Antibody Fv variants against a DUF721 domain-containing protein from Aureispira

Target sequence: MGFDIERENKKLRYRRTNDAPVGSVILRMLKAYGIEDKYFEARAKQLWHETMGPTISGYTQNIYVKNRKLYITISSASLRQEISYSKEKIRTFINEGIGQDFIKAVMIW

Starting Fv, numbered sequentially along each chain: VH: EVQLVESGGGLVKPGGSLKLSCAASGFTSSNYLMSWVRQSPEKRLEWVAEVNQIISSKYYPDTLTGRFTISRDNAKNTLYLEMTSLRSEDTAMYYCASTRKSSEYWGQGTLVTVSA VL: DIVMTQSPSSLAVSVGEKVTMSCRSSQSLLSSDLKNYGVAWFQQKPGQSPKMLIYWASTRASGVPDRFTGSGSGTDFTLTISSVQAEDLAVYYCKQFFYPSTFGGGTKLEIK

Co-folded model of the target and the binder:
């Protein structure tokens, strides 16, 4: 789908008188167009690498979102095990950074 | 505004121990990576320890593992570095640093001198 | 451990001159997920703590003047100062951000 979230956000803000939160309208459109996972995947990837530090960032092979689950691939077995004990802390951290309770579970590979 | 203030440095004999403190202020969340970096009299910089605030994990270079311990008191927003079995090569200025996104904050440093 | 080698160890230039200094790593610093390089450049003026100038090889930190440019790829990285100012007197360090993080030995910049 060629949906441009930034352009659609600008259109909504331009046409509305701002009686409703812009975020709630945007969220409904993301869901209707089936691109919610990709939008929040980009945000989660940015949050992860900007805040977890170079050690964890350097061992991170891939981050993706599917069906509201966040998948994180870690190349170090010992670090992967260590991070796995903190799945709920990671879920909370990411959801706080994206501004809503979107991620339902974190999967560490 | 973020501020980091190190303390606890001083003169210590070889084999001794010392505990450094880093008081942090101006942070609005627990998303910061905190670390210790030292600078030798020869001006070489060496990463010493880090703690990730999200997962509470601690990392050290292999050469310092077992002698240095990083810890954090969340209630006091203070980072610590406990150093044991100190050697003359541990003589350095010890900096506390915090990294988040494109921002990196450093304290002024606290001097540790290990000498007979 | 990844070794970071900086050159030259020191140099002296006049105000307004272009300066280029290099940093070489013993292995590739490419982050596969971000498709970017885990290298930063730091400036340490006399009597001060280090200050980050550049991160992810080429991204300028907030408040850093445009005359500072980072570049490079793979194992070879460069910091360029397009027109040196008197206040640029410092030692410049590169740092790689993978575990364990390591610094280069520094390049001392003097102003003639």
């Amino acid at each position: 789908m060629g949906f441009d979230i930034e352009r659609e956000n600008k259109k909504l803000r331009y046409r509305r008188t701002n009686d409703a939160p812009v975020g709630s309208v945007i969220l409904r459109m993301l869901k209707a167009y089936g691109i919610e996972d990709k939008y929040f995947e980009a945000r989660a990837k940015q949050l992860w690498h900007e805040t977890m530090g170079p050690t964890i960032s350097g061992y991170t092979q891939n981050i993706y979102v599917k069906n509201r689950k966040l998948y994180i691939t870690i190349s170090s077995a010992s670090l992967r095990q260590e991070i796995s004990y903190s799945k709920e802390k990671i879920r909370t951290f990411i959801n706080e950074g994206i501004g809503q309770d979107f991620i339902k579970a974190v999967m560490i590979w | 505004e973020v501020q980091l203030v190190e303390s606890g440095g001083g003169l210590v004999k070889p084999g001794g121990s010392l505990k450094l403190s880093c008081a942090a202020s101006g942070f609005t969340s627990s998303n910061y990576l905190m670390s210790w970096v030292r600078q030798s009299p020869e001006k070489r910089l060496e990463w010493v320890a880090e703690v990730n605030q999200i997962i509470s994990s601690k990392y050290y270079p292999d050469t310092l593992t077992g002698r240095f311990t990083i810890s954090r008191d969340n209630a006091k927003n203070t980072l610590y570095l406990e150093m044991t079995s100190l050697r003359s090569e541990d003589t350095a200025m010890y900096y506390c640093a915090s990294t988040r996104k494109s921002s990196e904050y450093w304290g002024q440093g606290t001097l540790v001198t290990v000498s007979a | 451990d990844i070794v970071m080698t900086q050159s030259p160890s020191s140099l002296a230039v006049s105000v307004g001159e272009k300066v280029t200094m290099s940093c070489r790593s013993s292995q590739s610093l490419l982050s596969s997920d971000l498709k970017n390089y885990g290298v930063a450049w730091f400036q340490q003026k006399p009597g001060q703590s280090p200050k980050m100038l550049i991160y992810w090889a080429s991204t300028r930190a907030s408040g850093v003047p445009d005359r500072f440019t980072g570049s490079g790829s793979g194992t070879d990285f460069t910091l360029t100062i397009s027109s040196v100012q008197a206040e640029d007197l410092a030692v410049y360090y590169c740092k790689q951000f993978f575990y364990p993080s390591t610094f280069g030995g520094g390049t001392k910049l003097e102003i003639k």

All structures and outcomes described here were computed, and no affinity was measured.

The first variant was VL F97E, in CDR-L3, where the phenylalanine rested against target P54. The replacement was predicted to be deleterious, and the starting design remained the current lead. No reliable pose emerged, but a carboxylate is probably a poor substitute for an aromatic face against a proline ring.

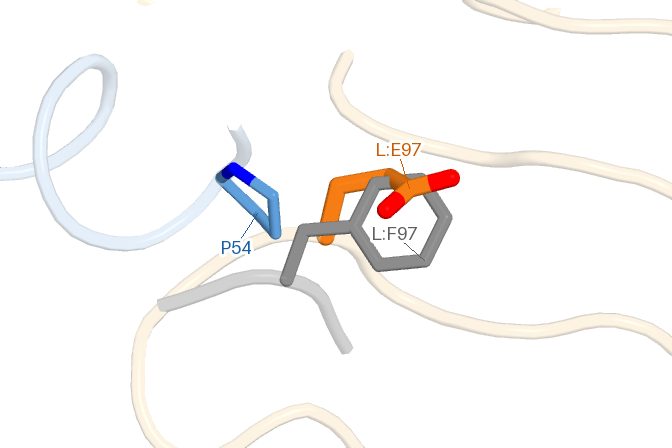
VL F97E beside target P54, with the old side chain in gray, the new one in orange and the target in blue. Only one of the repeated predictions is pictured each time, with dashes for its possible hydrogen bonds; the discussion ignores those that don't recur across predictions.

VL Y99L changed a CDR-L3 tyrosine that lay against target T55 and Y59. Predicted affinity rose sharply, and this became the current lead. Leucine kept both contacts and added a backbone hydrogen bond to target Y59. VL S31 and S32 gained contacts with target G58 and Q61, and VH S56 bonded to target K89, although VH E50 lost its bond to target T55. The smaller side chain may have let the light chain settle closer.

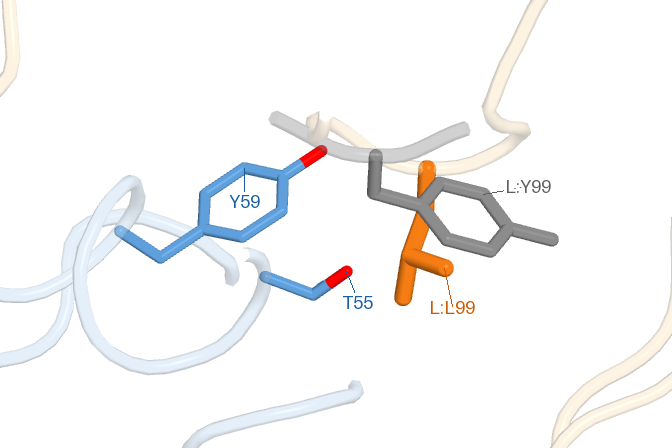
VL Y99L with target T55 and Y59.

VL L99D put an acid in place of that leucine against target T55 and Y59. It was predicted to be strongly deleterious and was dropped. The complex could not be modelled with confidence; plausibly, aspartate gave up nonpolar contact and brought a charge with no partner.

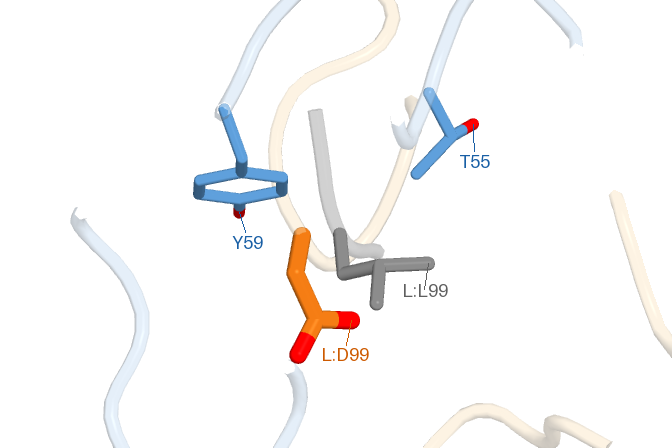
VL L99D laid onto the earlier design's pose, with target T55 and Y59.

VL W56V+L99E changed the same leucine together with a CDR-L2 tryptophan that covered target P54 and S57. Predicted affinity fell steeply, leaving the current lead in place. With no dependable pose, the lost aromatic surface and the added charge were both suspects.

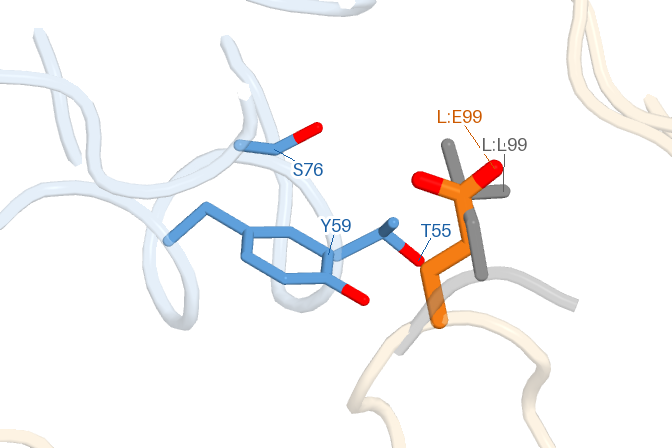
VL L99E with target T55, Y59 and S76.

In CDR-L1, VL S31N replaced a serine that touched target G58 and hydrogen-bonded to the backbone of target S57. Predicted affinity fell, and the serine stayed. Asparagine preserved the bond but lost the glycine contact, and neighboring VL D33 lost its backbone bond to target T60. The larger side chain may have nudged the loop out of position.

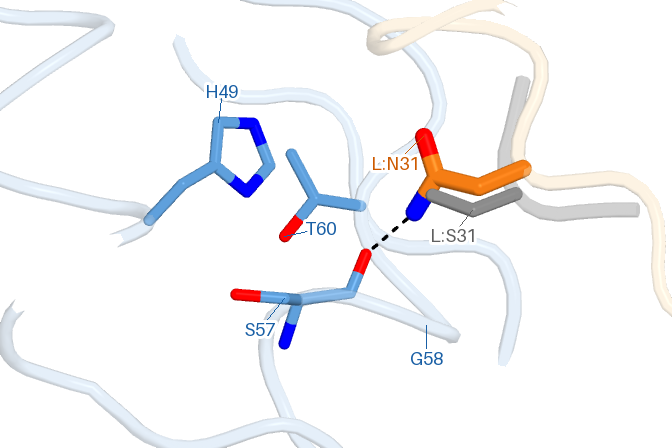
VL S31N with target H49, S57, G58 and T60.

VL D33E lengthened a well-connected acid. The aspartate formed a salt bridge with target K45, hydrogen-bonded to target H49 and lay along target T60 to I63, bonding to that backbone. The replacement was predicted to be beneficial and entered the current lead. Glutamate kept the salt bridge, the histidine bond and the backbone bonds to target T60 and Q61. It traded packing on target H49 and a bond to target I63 for packing on target K45 and I63. The extra methylene probably gave the charge a more comfortable reach.

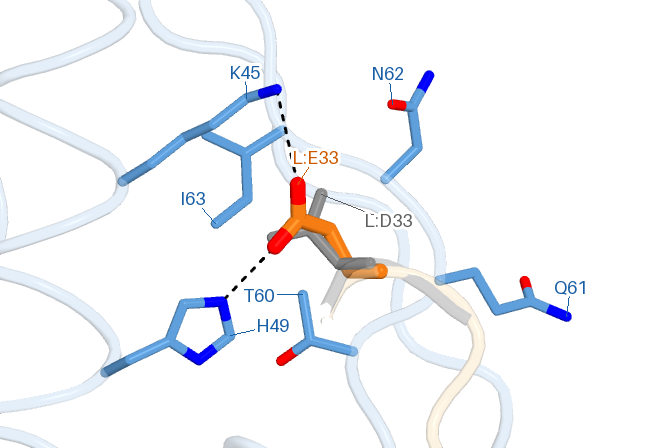
VL D33E with target K45, H49 and T60 to I63.

VL E33T then exchanged that glutamate, the partner of target K45 and H49, for a short, uncharged residue. Predicted affinity dropped a long way, so glutamate was retained. Threonine still touched target H49 and bonded to the backbone of target T60 to N62, but the salt bridge and histidine bond were gone. Backbone bonds apparently could not make up for them.

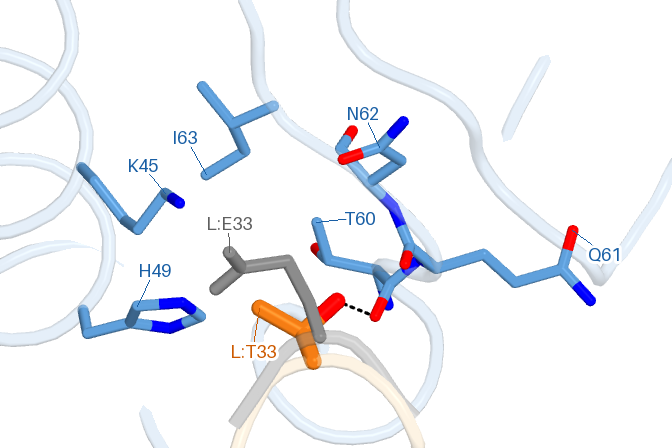
VL E33T with target K45, H49 and T60 to I63.

In CDR-H2, VH I55S replaced an isoleucine nestled against target M52, I83 and S86. This was predicted to be deleterious and was not kept. Serine only grazed target S86, probably leaving a largely hydrophobic patch uncovered.

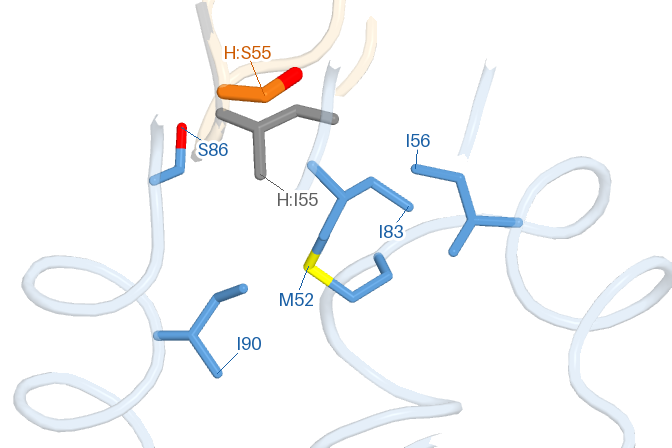
VH I55S with target M52, I56, I83, S86 and I90.

The next variant combined VH N52D with VL E33M+L99Q. The asparagine bonded to the backbone of target M52, the glutamate paired with target K45, and the leucine contacted target T55 and Y59. Predicted affinity fell heavily, and all three were discarded. No trustworthy pose was obtained, and the loss could not be assigned to any single replacement.

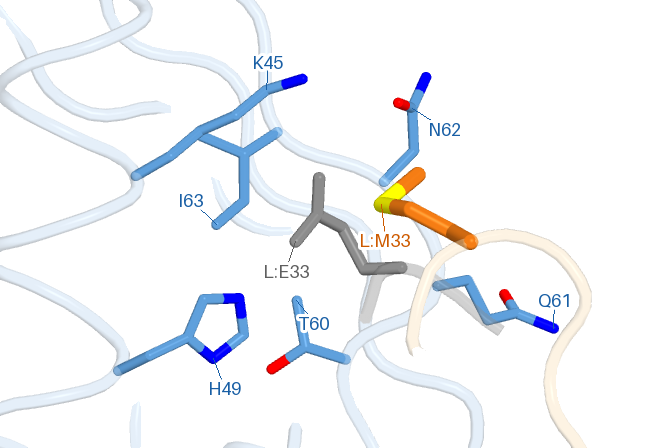
VL E33M laid onto the earlier design's pose, with target K45, H49 and T60 to I63.

VH N52V+VL L99H revisited the asparagine bonded to target M52 and the leucine against target T55 and Y59. The pair was predicted to be strongly deleterious, and the current lead stood. Valine packed against target M52 and I56 without the hydrogen bond, while histidine bonded to target T55 but lost target Y59. Either exchange could have been costly.

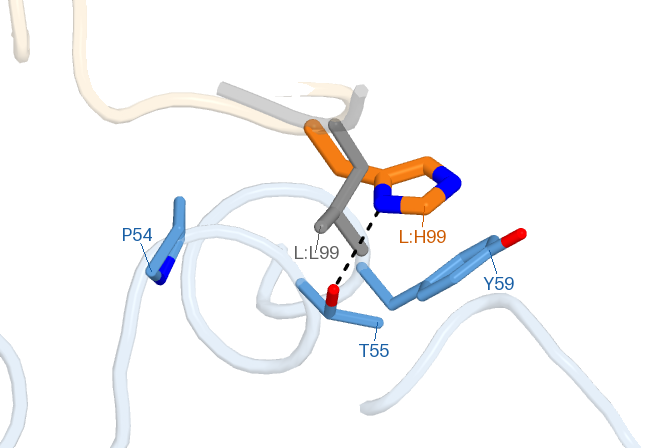
VL L99H with target P54, T55 and Y59, the old binder laid onto the new pose.

VH N52A changed only the asparagine bonded to the target M52 backbone. Predicted affinity fell, so asparagine remained. Alanine made just a glancing contact with target I56. Like valine, it has no side-chain donor, which suggested that the hydrogen bond was worth keeping.

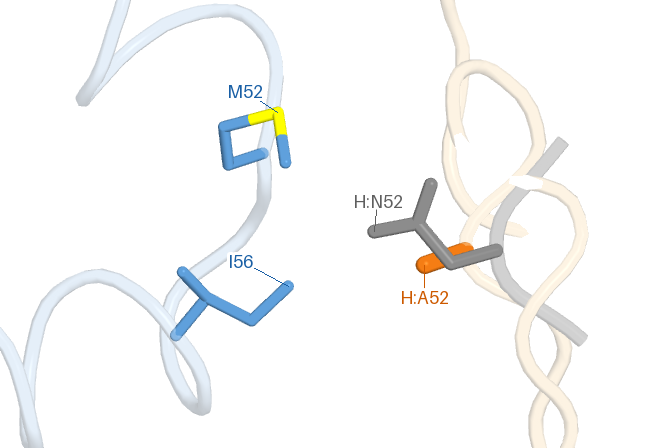
VH N52A with target M52 and I56.

VH I54F enlarged a CDR-H2 residue that sat against target T51, M52 and F93. The replacement was predicted to be neutral and was not adopted. Phenylalanine kept those contacts and reached target S86, K89 and I90, but VH I55 lost its packing on target S86 and VH S56 its bond to target K89. The ring may have gained ground at its neighbors' expense.

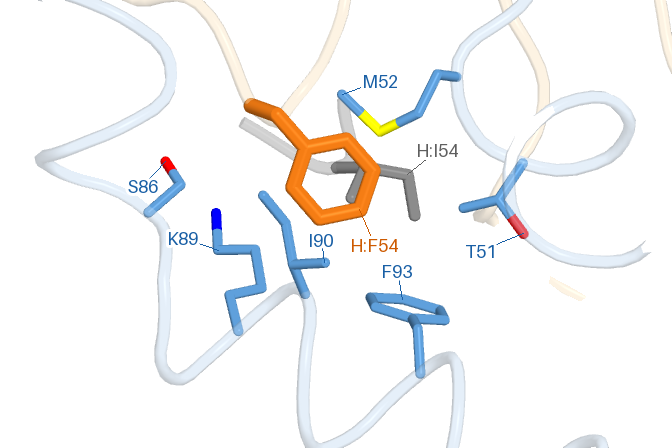
VH I54F with target T51, M52, S86, K89, I90 and F93.

VL L99F put an aromatic ring in place of the leucine contacting target T55 and Y59. Predicted affinity fell sharply, and leucine stayed. Phenylalanine kept the packing and backbone bond with target Y59 but lost target T55. Together with the original tyrosine, this suggested that the site needed leucine's shape as well as a nonpolar surface.

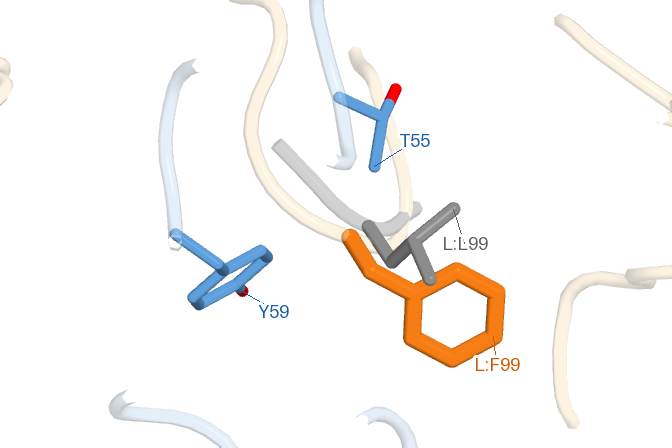
VL L99F with target T55 and Y59.

VH L33P+VL S32E changed a CDR-H1 leucine touching target G53 and a CDR-L1 serine touching target Q61. Predicted affinity rose, and both joined the current lead. Proline only brushed target T51, M52 and G53, while glutamate added a hydrogen bond to target Q61. VH E50, Q53 and S57 gained bonds to target T55, the T51 backbone and E82, respectively, and the bond from VH S56 to target K89 was lost. The new bonds may explain the gain, but neither replacement was tested alone.

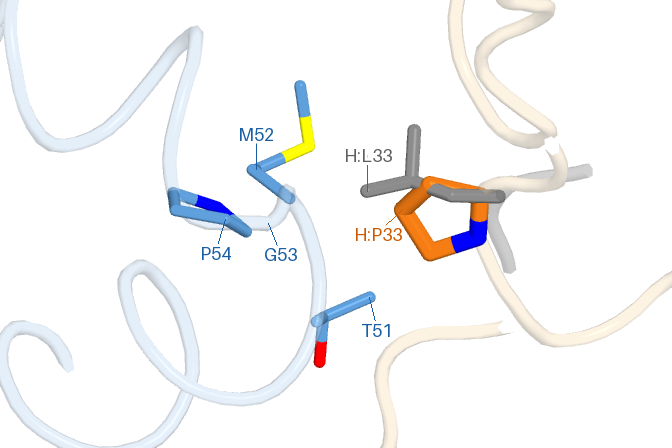
VH L33P with target T51, M52, G53 and P54.

VL S31A+F97Y+S101H altered the serine contacting target S57 and G58, the phenylalanine on target P54, and a CDR-L3 serine with no persistent contact. The combination was predicted to be beneficial and became the current lead. Alanine stayed against target G58 without the bond to target S57. Tyrosine stayed on target P54, though the position lost a backbone bond to target T55, and histidine supplied a new bond to that threonine. Credit could not be divided, but the result fitted a preference for a small residue at VL 31 and a ring at VL 97.

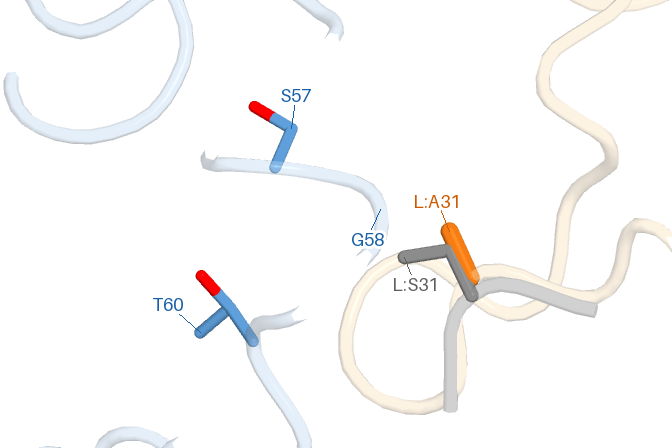
VL S31A with target S57, G58 and T60.

VL E33R+L34V+L99P replaced the glutamate paired with target K45, a leucine resting on target H49, and the leucine against target T55 and Y59. Predicted affinity fell steeply, and the variant was set aside. The pose shifted: arginine touched only target N62, valine grazed target Q61, and proline kept its packing but lost the backbone bond to target Y59. Reversing the charge near a lysine probably contributed, though it was not isolated.

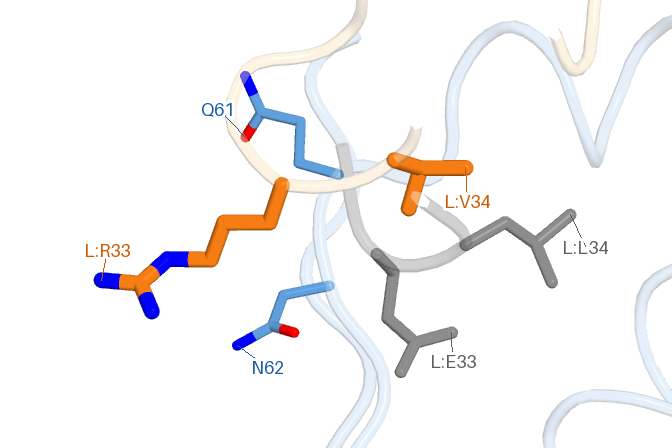
VL E33R and L34V with target Q61 and N62, the old binder laid onto the new pose.

VH S57G removed a CDR-H2 hydroxyl that bonded to target E82. It was predicted to be neutral, and the current lead was unchanged. Glycine scarcely reached the glutamate, while VH Y59 gained packing against it. The serine's bond seemed dispensable, or was offset by that contact.

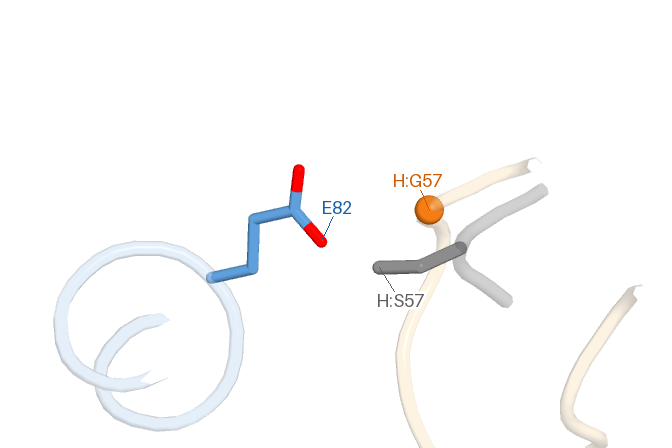
VH S57G with target E82.

The best design overall carried VH L33P and VL S31A+S32E+D33E+F97Y+Y99L+S101H. Its predicted affinity was far above that of the start, and its interface was modelled with confidence.

Final Fv: VH: EVQLVESGGGLVKPGGSLKLSCAASGFTSSNYPMSWVRQSPEKRLEWVAEVNQIISSKYYPDTLTGRFTISRDNAKNTLYLEMTSLRSEDTAMYYCASTRKSSEYWGQGTLVTVSA VL: DIVMTQSPSSLAVSVGEKVTMSCRSSQSLLAEELKNYGVAWFQQKPGQSPKMLIYWASTRASGVPDRFTGSGSGTDFTLTISSVQAEDLAVYYCKQYFLPHTFGGGTKLEIK

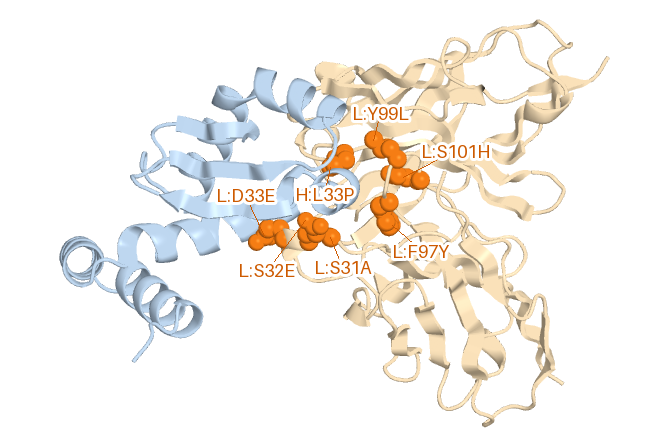
The final complex, with the target in pale blue, the binder in pale orange and the side chains that differ from the start as orange spheres.

For this target, the predictions favored leucine at VL 99 against target T55 and Y59, and an acid at VL 33, preferably glutamate, to engage target K45 and H49. They also favored an aromatic ring at VL 97 on target P54 and a small residue at VL 31 beside target G58. On the heavy chain, they favored asparagine at VH 52 for the target M52 backbone and hydrophobic bulk at VH 55 near target I83. VH 54 accepted isoleucine or phenylalanine, and VH 57 serine or glycine. VH P33 and VL A31, E32, Y97 and H101 were supported only in combination. The changes to avoid, by these predictions, were acids at VL 97 or 99, aromatic rings at VL 99, asparagine at VL 31, loss of the VL 33 charge, and trimming VH 52 or 55.